Substitutions in a nanobody directed at a bacterial winged helix protein

The target was a bacterial winged helix DNA-binding domain-containing protein, with the sequence: MTGGFDEVVHAPQRLRICAFLDAVTTAEFSAVRDLLGAADSVVSKHLKVLADAGYVAIDKPTGRGRVRTWVGLTPEGRAAYRGHVAALRAIVAE

The starting binder was a nanobody, numbered here sequentially along its chain: EVQLVESGGGLVQPGGSLTLSCAASGSISGFNNVAWYRQAPGKKRELVAGIMGGDLELYADSVKGRFTISRDNAKNSVYLQMNSLRAEDTAVYYCAVGGRLGYRLDHWGQGTLVTVSS

Folding the sequences together gives this model.
Amino acid sequence: MTGGFDEVVHAPQRLRICAFLDAVTTAEFSAVRDLLGAADSVVSKHLKVLADAGYVAIDKPTGRGRVRTWVGLTPEGRAAYRGHVAALRAIVAE
Amino acid sequence: EVQLVESGGGLVQPGGSLTLSCAASGSISGFNNVAWYRQAPGKKRELVAGIMGGDLELYADSVKGRFTISRDNAKNSVYLQMNSLRAEDTAVYYCAVGGRLGYRLDHWGQGTLVTVSS
């Protein structure tokens, strides 16, 4: 059974990242940074933890003139996030 | 069900300006999130600008300093002011609103085409 309390997702800023990406599908690194109100290095560290767990994909489309870093939840990450939310609901109320 | 209708798209020369409008069929004052997305042919739909979590303005890097999102709850409308337009801004632009909390965008418009070409 996929889901349950997830220590990787539970960190306050990683939980916020997952909630945002679940809602908006994909976002630029700068949007995630602005959401968190944190330094680039802090955001990159959290995204690396999520990526190492297989929960986010980071994409840098190559091409002349533009490099943009995109972040999105993988199917595994979305399932982990939603399972974590369900586990939290069971802990705090039901 | 809130319905959204975008307007203000059209053909414009590089360096020009457009204002997109998004009229809602009902009150949007209770929605936590309003946003504009765009999709160019052969590309993924991307967030262009948003007022998210109630009051946080977010912009794609490619539009910062050129585009401004705003909302007018009294007119049940969302706007995107687009200045210094470039060819790469050519896309169908979609309005979205939603959520009482969090970041959800539950209601989407049909889109309005913006073409930037000389």
């Amino acid at each position: 059974m996929t889901g349950g309390f997830d220590e990787v997702v539970h960190a306050p800023q990683r939980l916020r990242i997952c909630a945002f990406l679940d809602a908006v599908t994909t976002a630029e690194f700068s949007a995630v940074r602005d959401l968190l109100g944190a330094a680039d290095s802090v955001v990159s560290k959290h995204l690396k933890v999520l990526a190492d767990a297989g929960y986010v994909a980071i994409d840098k489309p190559t091409g002349r003139g533009r490099v943009r870093t995109w972040v999105g939840l993988t199917p595994e990450g979305r399932a982990a996030y939603r399972g974590h939310v369900a586990a939290l609901r069971a802990i705090v109320a039901e | 069900e809130v319905q959204l209708v975008e307007s203000g798209g059209g053909l414009v020369q590089p360096g020009g300006s457009l204002t997109l409008s998004c009229a809602a069929s009902g009150s949007i004052s209770g929605f936590n999130n309003v946003a504009w997305y765009r999709q160019a042919p052969g590309k993924k739909r991307e967030l262009v600008a948003g007022i998210m979590g109630g009051d946080l303005e977010l912009y794609a890097d490619s539009v910062k300093g050129r585009f401004t999102i705003s909302r007018d709850n009294a007119k049940n409308s969302v706007y995107l002011q687009m200045n210094s337009l470039r060819a790469e801004d050519t896309a169908v632009y979609y309005c979205a609103v939603g959520g009482r909390l969090g970041y959800r965008l539950d209601h989407w418009g049909q889109g309005t085409l913006v073409t930037v070409s000389s």

All structures and outcomes described here are computed predictions, unverified by measurement.

The first variant evaluated was Leu56Tyr/Tyr59Trp, which was predicted to bind more weakly than the starting design, the initial incumbent. In the binder's CDR2 loop, Leu56 had rested against target Leu35, while Tyr59 had no stable partner. The variant could not be placed reliably on the target. Both substitutions added bulk, so crowding was a possible cause.

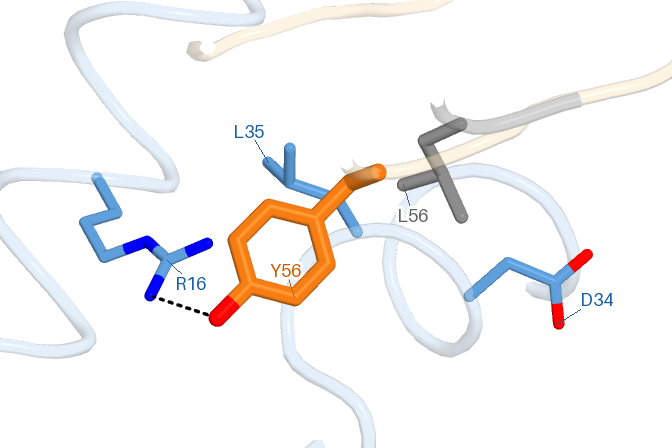
Leu56Tyr, with the old side chain in gray, the new one in orange, and target Arg16, Asp34 and Leu35 in blue. Each close-up shows one of several predicted models, with close polar atoms joined by dashes; the text goes by what most predictions agree on, which may be fewer bonds.

Leu101Asp/Tyr103Ile appeared to leave the predicted affinity lower. In CDR3, Tyr103 had lain against Arg16, Ala19, Phe20 and Leu35, a largely nonpolar patch on the target's helices, whereas Leu101 had made no lasting contact. No dependable binding mode emerged. Isoleucine may have covered the patch less well than an aromatic ring, although the new charge could also have contributed.

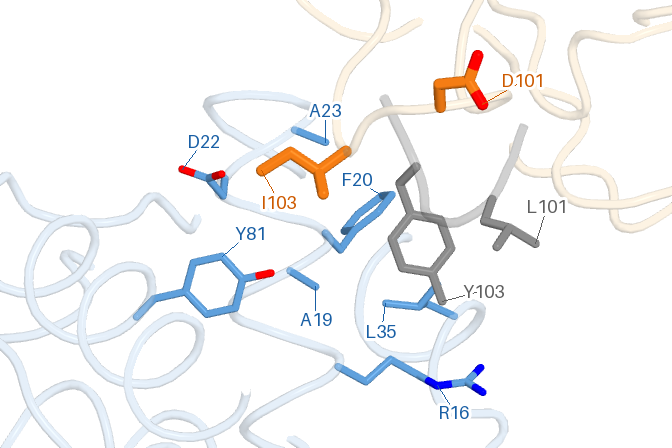
Leu101Asp/Tyr103Ile laid onto the incumbent's pose, with target residues including Arg16, Ala19, Phe20, Asp22 and Leu35.

Owing to Asp55Thr/Tyr103Ile, the modelled complex weakened. Binder Asp55 had no persistent contact to lose, and the variant's position on the target was uncertain. Because this variant and the preceding one shared Tyr103Ile, removal of the ring was the simplest explanation, though neither tested it alone.

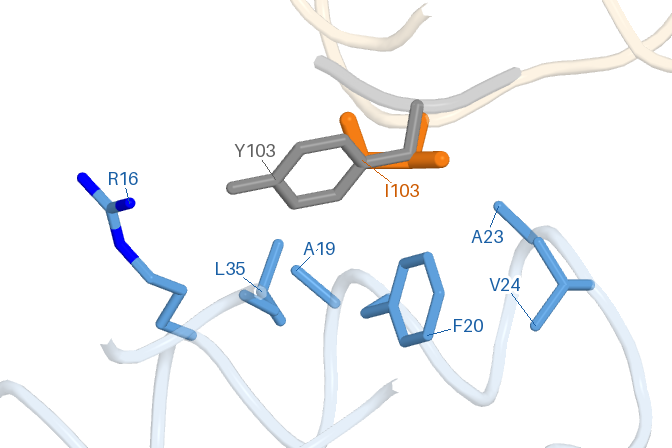
Tyr103Ile laid onto the incumbent's pose, with target Arg16, Ala19, Phe20 and Leu35.

On evaluation, Leu58Tyr/Tyr59Phe was predicted to bind less tightly than the incumbent. Binder Leu58 had sat against target Phe20 and Asp34, where a tyrosine may have been too large. Phenylalanine at position 59 removed only a hydroxyl from a residue with no regular partner. Without a well-defined complex, the two effects could not be told apart.

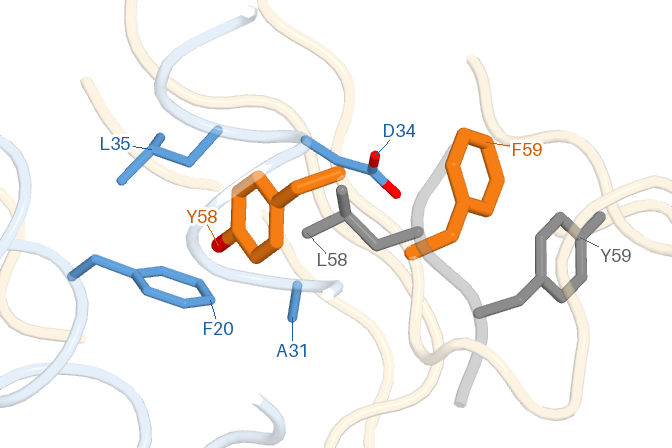
Leu58Tyr/Tyr59Phe, with target Phe20, Ala31, Asp34 and Leu35.

It seemed that Leu56Val/Arg104Tyr lowered the computed affinity. Valine shortened the side chain that had met target Leu35, and tyrosine replaced a flexible, positively charged CDR3 residue that had only grazed target Ala23. The variant found no convincing orientation, and these modest earlier contacts did not reveal which change mattered.

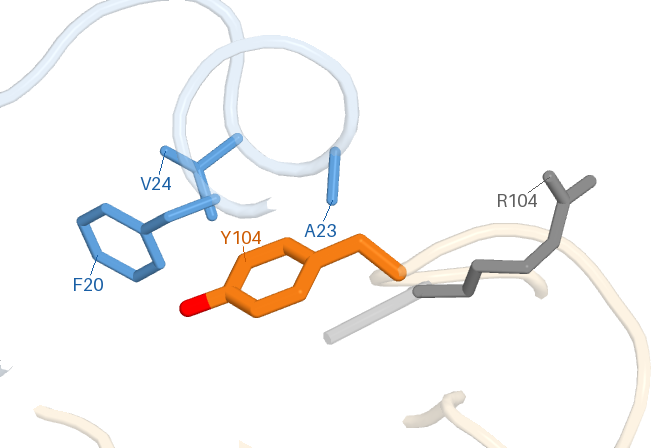
Arg104Tyr laid onto the incumbent's pose, with target Phe20, Ala23 and Val24.

With Tyr103Val/Arg104Tyr, the predicted complex became weaker, and its geometry was unresolved. Valine was probably too short to span the target surface from Arg16 to Leu35 as Tyr103 had done. A new tyrosine at the neighbouring binder position apparently could not stand in for the missing ring.

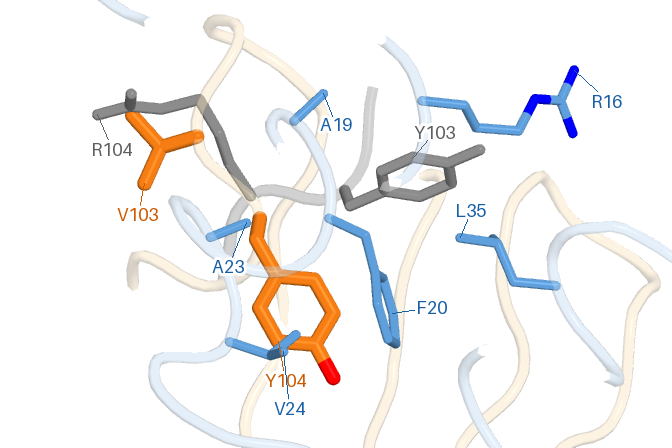
Tyr103Val/Arg104Tyr laid onto the incumbent's pose, with target Arg16, Ala19, Phe20, Ala23 and Leu35.

Leu56Ile/Tyr103Leu was evaluated next and was expected to bind more weakly than the incumbent. Both original residues had touched target Leu35, and both replacements were hydrophobic, yet no trustworthy arrangement was found. Together with the earlier variants at binder position 103, this suggested that hydrophobicity alone was insufficient there.

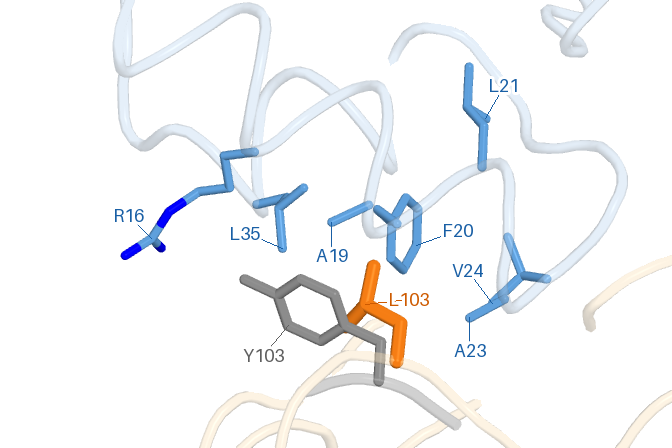
Tyr103Leu laid onto the incumbent's pose, with target Arg16, Ala19, Phe20 and Leu35.

Leu56Asn/Tyr59Thr appeared to leave the predicted affinity about where it was. Binder Asn56 exchanged nonpolar contact with target Leu35 for a hydrogen bond to that residue's backbone. Thr59, unlike the tyrosine, formed backbone hydrogen bonds with target Ser30 and Asp34. Binder Leu58 also reached target Ala31 and Leu35, and binder Asp61 gained a backbone hydrogen bond with target Ser30. The loss of hydrophobic packing at position 56 may have offset these gains. The starting design remained the incumbent.

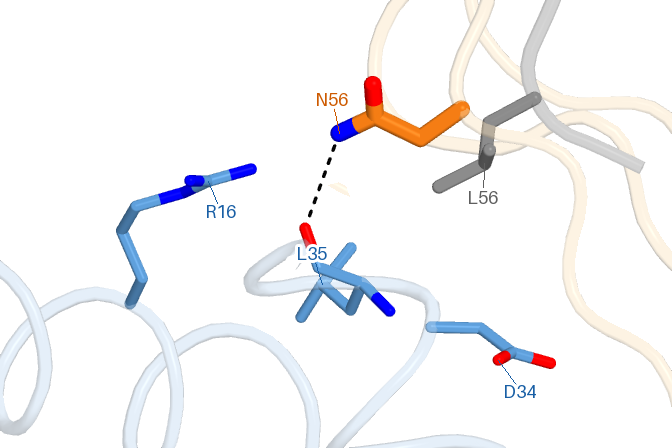
Leu56Asn, with target Arg16, Asp34 and Leu35.

Owing to Leu56Val/Tyr59Ser, the modelled complex strengthened, and this variant became the incumbent. Val56 preserved the contact with target Leu35, Ser59 gained a backbone hydrogen bond with target Asp34, and binder Leu58 now met Leu35 as well. A small residue at position 59 plausibly let the binder's main chain approach the target helix. Leu56Val had earlier been part of a losing pair, which pointed towards the serine without isolating its effect.

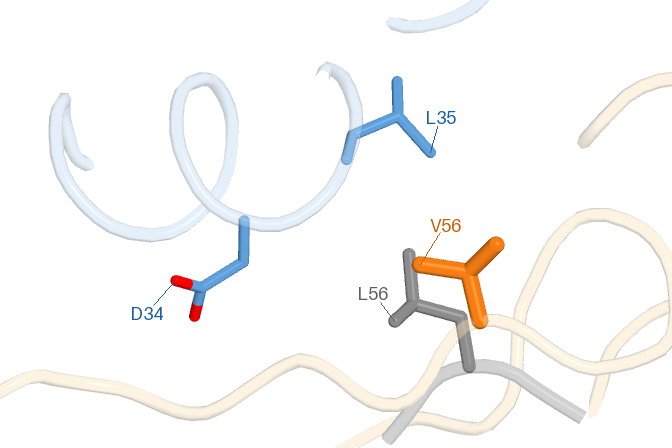
Leu56Val, with target Asp34 and Leu35.

When evaluated, Ser59Leu/Leu105Asp was predicted to bind far more weakly than the new incumbent. Ser59 had supplied the backbone hydrogen bond with target Asp34, while Leu105 in CDR3 had no consistent contact. The variant had no credible placement. Leucine may have obstructed the close approach at position 59, and aspartate may have disturbed CDR3.

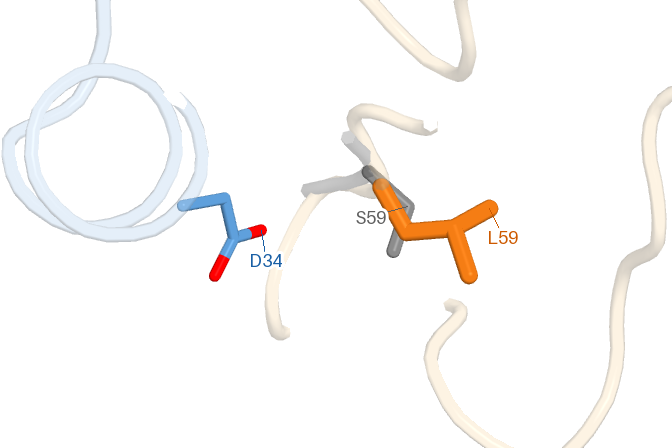
Ser59Leu laid onto the incumbent's pose, with target Asp34.

It seemed that Ser59His/Arg104Asn reduced the expected affinity. His59 lost the hydrogen bond with target Asp34 and found no other steady partner, whereas Asn104 brushed target Ala23 much as arginine had. In the binder's framework, Asp61 gained contact with target Glu28, but Glu46 parted from target Trp70. These changes were consistent with a larger residue at position 59 shifting how the binder sat.

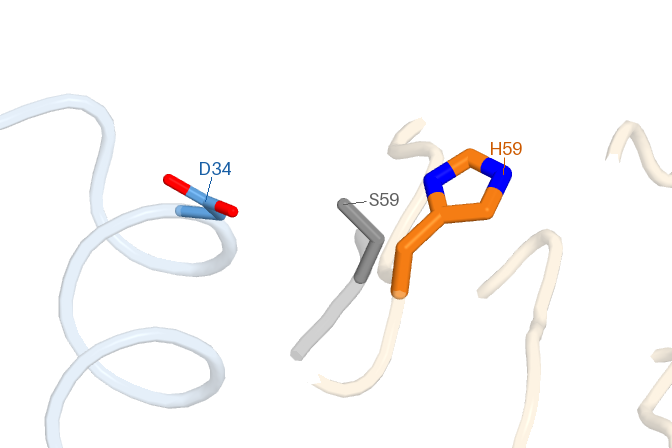
Ser59His, with target Asp34.

As a result of Ser59Tyr/Tyr103Trp, the computed complex weakened greatly and lacked a reliable geometry. The first substitution restored a bulky ring where serine had bonded with target Asp34, and the second enlarged the ring facing target Arg16, Ala19, Phe20 and Leu35. Since the reversion could explain part of the loss, tolerance for tryptophan remained uncertain.

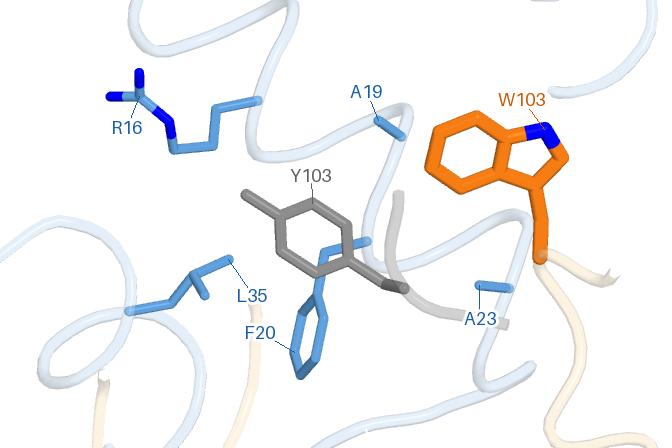
Tyr103Trp laid onto the incumbent's pose, with target Arg16, Ala19, Phe20 and Leu35.

Val56Ile/Leu58Val was evaluated and predicted to bind far more strongly than the incumbent, which it replaced. Ile56 kept the contact with target Leu35. Val58 retained target Asp34 and Leu35 but exchanged Phe20 for Ala31, and binder Met52 took up contact with Phe20. Binder Ser59 added a backbone hydrogen bond with target Ser30. The shorter side chain at position 58 may have let the loop settle closer while isoleucine filled space nearby, although neither was tested alone. The gain came despite binder Arg38 approaching the like-charged target Arg68.

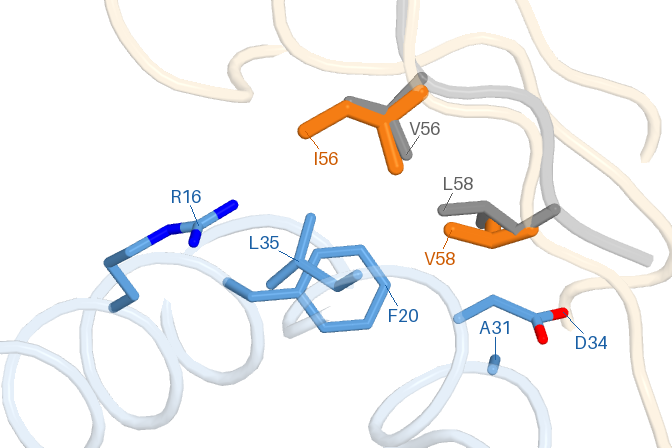
Val56Ile/Leu58Val, with target Arg16, Phe20, Ala31, Asp34 and Leu35.

Val58Ala/Tyr103Ile appeared to leave the predicted affinity much lower. Val58 had fitted against target Ala31, Asp34 and Leu35, and Tyr103 against target Ala19, Phe20 and Leu35. The variant could not be positioned with confidence, perhaps because trimming both side chains removed too much of the nonpolar cover around Leu35.

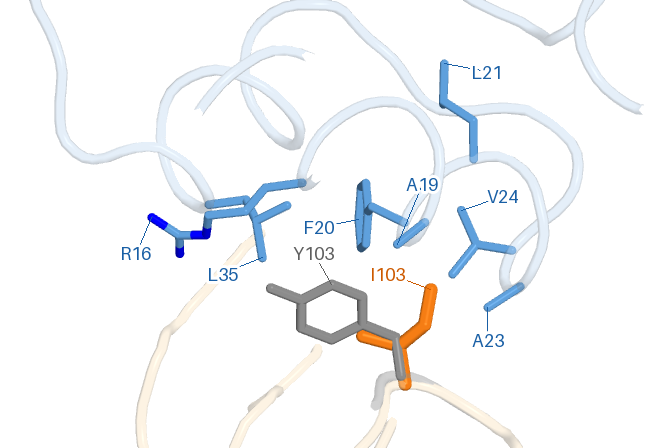
Tyr103Ile laid onto the incumbent's pose, with target Ala19, Phe20, Leu35 and their neighbours.

Owing to Tyr103Gly/Arg104His, the modelled complex weakened sharply, and no clear binding mode remained. Glycine removed the entire side chain that had covered target Ala19, Phe20 and Leu35, and probably made CDR3 more flexible. Histidine replaced an arginine with only a glancing contact to target Ala23, but its contribution could not be excluded.

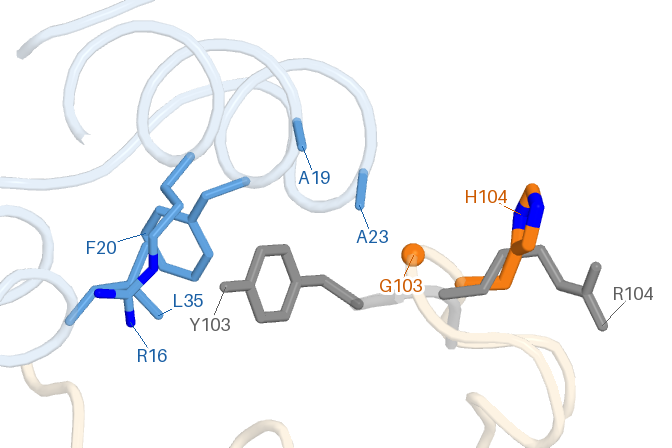
Tyr103Gly/Arg104His laid onto the incumbent's pose, with target Ala19, Phe20, Ala23 and Leu35.

On evaluation, Glu57Leu/Arg104Lys was expected to bind far more weakly than the incumbent. Binder position 57 traded a marginal contact with target Asp34 for one with Ala31, and Lys104 lost the faint contact with target Ala23. These local changes hardly explained the outcome. Elsewhere, however, binder Ser59 lost its main-chain hydrogen bond with target Ala31, while binder Ala60 and Ser62 both lost their hold on target Glu28, suggesting an indirect displacement of this segment.

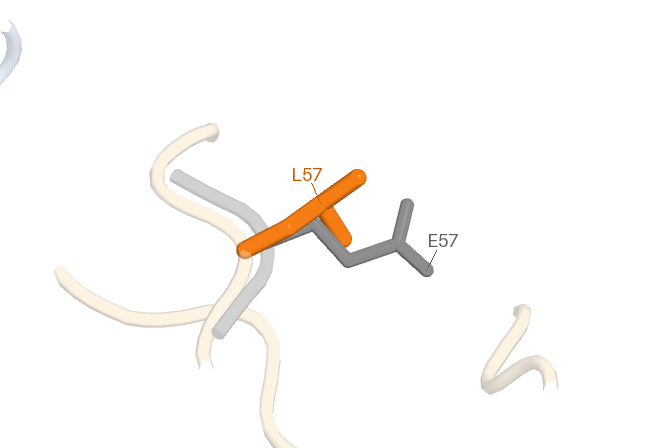
Glu57Leu, with the old binder laid onto the new pose and no target residue close enough to be drawn.

The best design overall therefore carried Leu56Ile/Leu58Val/Tyr59Ser relative to the start. It was predicted to bind far more strongly than the starting nanobody, and its interface was modelled with moderate confidence.

Its sequence was: EVQLVESGGGLVQPGGSLTLSCAASGSISGFNNVAWYRQAPGKKRELVAGIMGGDIEVSADSVKGRFTISRDNAKNSVYLQMNSLRAEDTAVYYCAVGGRLGYRLDHWGQGTLVTVSS

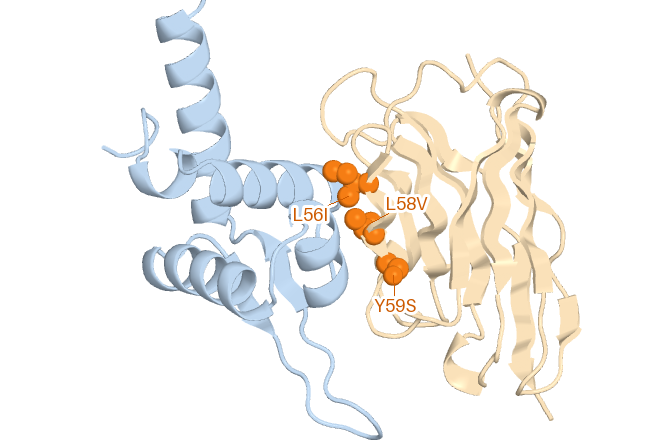
The whole final complex, with the target in pale blue, the binder in pale orange and the side chains that differ from the start as orange spheres.

The predictions favored a binder that covered the nonpolar surface around target Phe20 and Leu35 while laying its main chain along target Ser30, Ala31 and Asp34. The cover came from Tyr103, Met52 and branched aliphatic residues at positions 56 and 58, best supplied as isoleucine and valine together. Backbone hydrogen bonds at position 59 appeared only with a small polar residue, serine or threonine. The framework extended the interface: binder Ala60, Asp61 and Ser62 met target Glu28, binder Lys64 formed a salt bridge with target Asp34, and binder Glu46 engaged target Arg68 and Trp70. Several like-charge pairs persisted nearby, and their cost was not tested.

The predictions disfavored variants that replaced Tyr103, placed a large residue at position 59, or put an aromatic ring at position 56 or 58. Variants carrying Ala58, or altering Glu57 or Arg104, also fared poorly. Because all substitutions were made in pairs, these preferences were inferences, best supported for tyrosine at position 103 and a small side chain at position 59.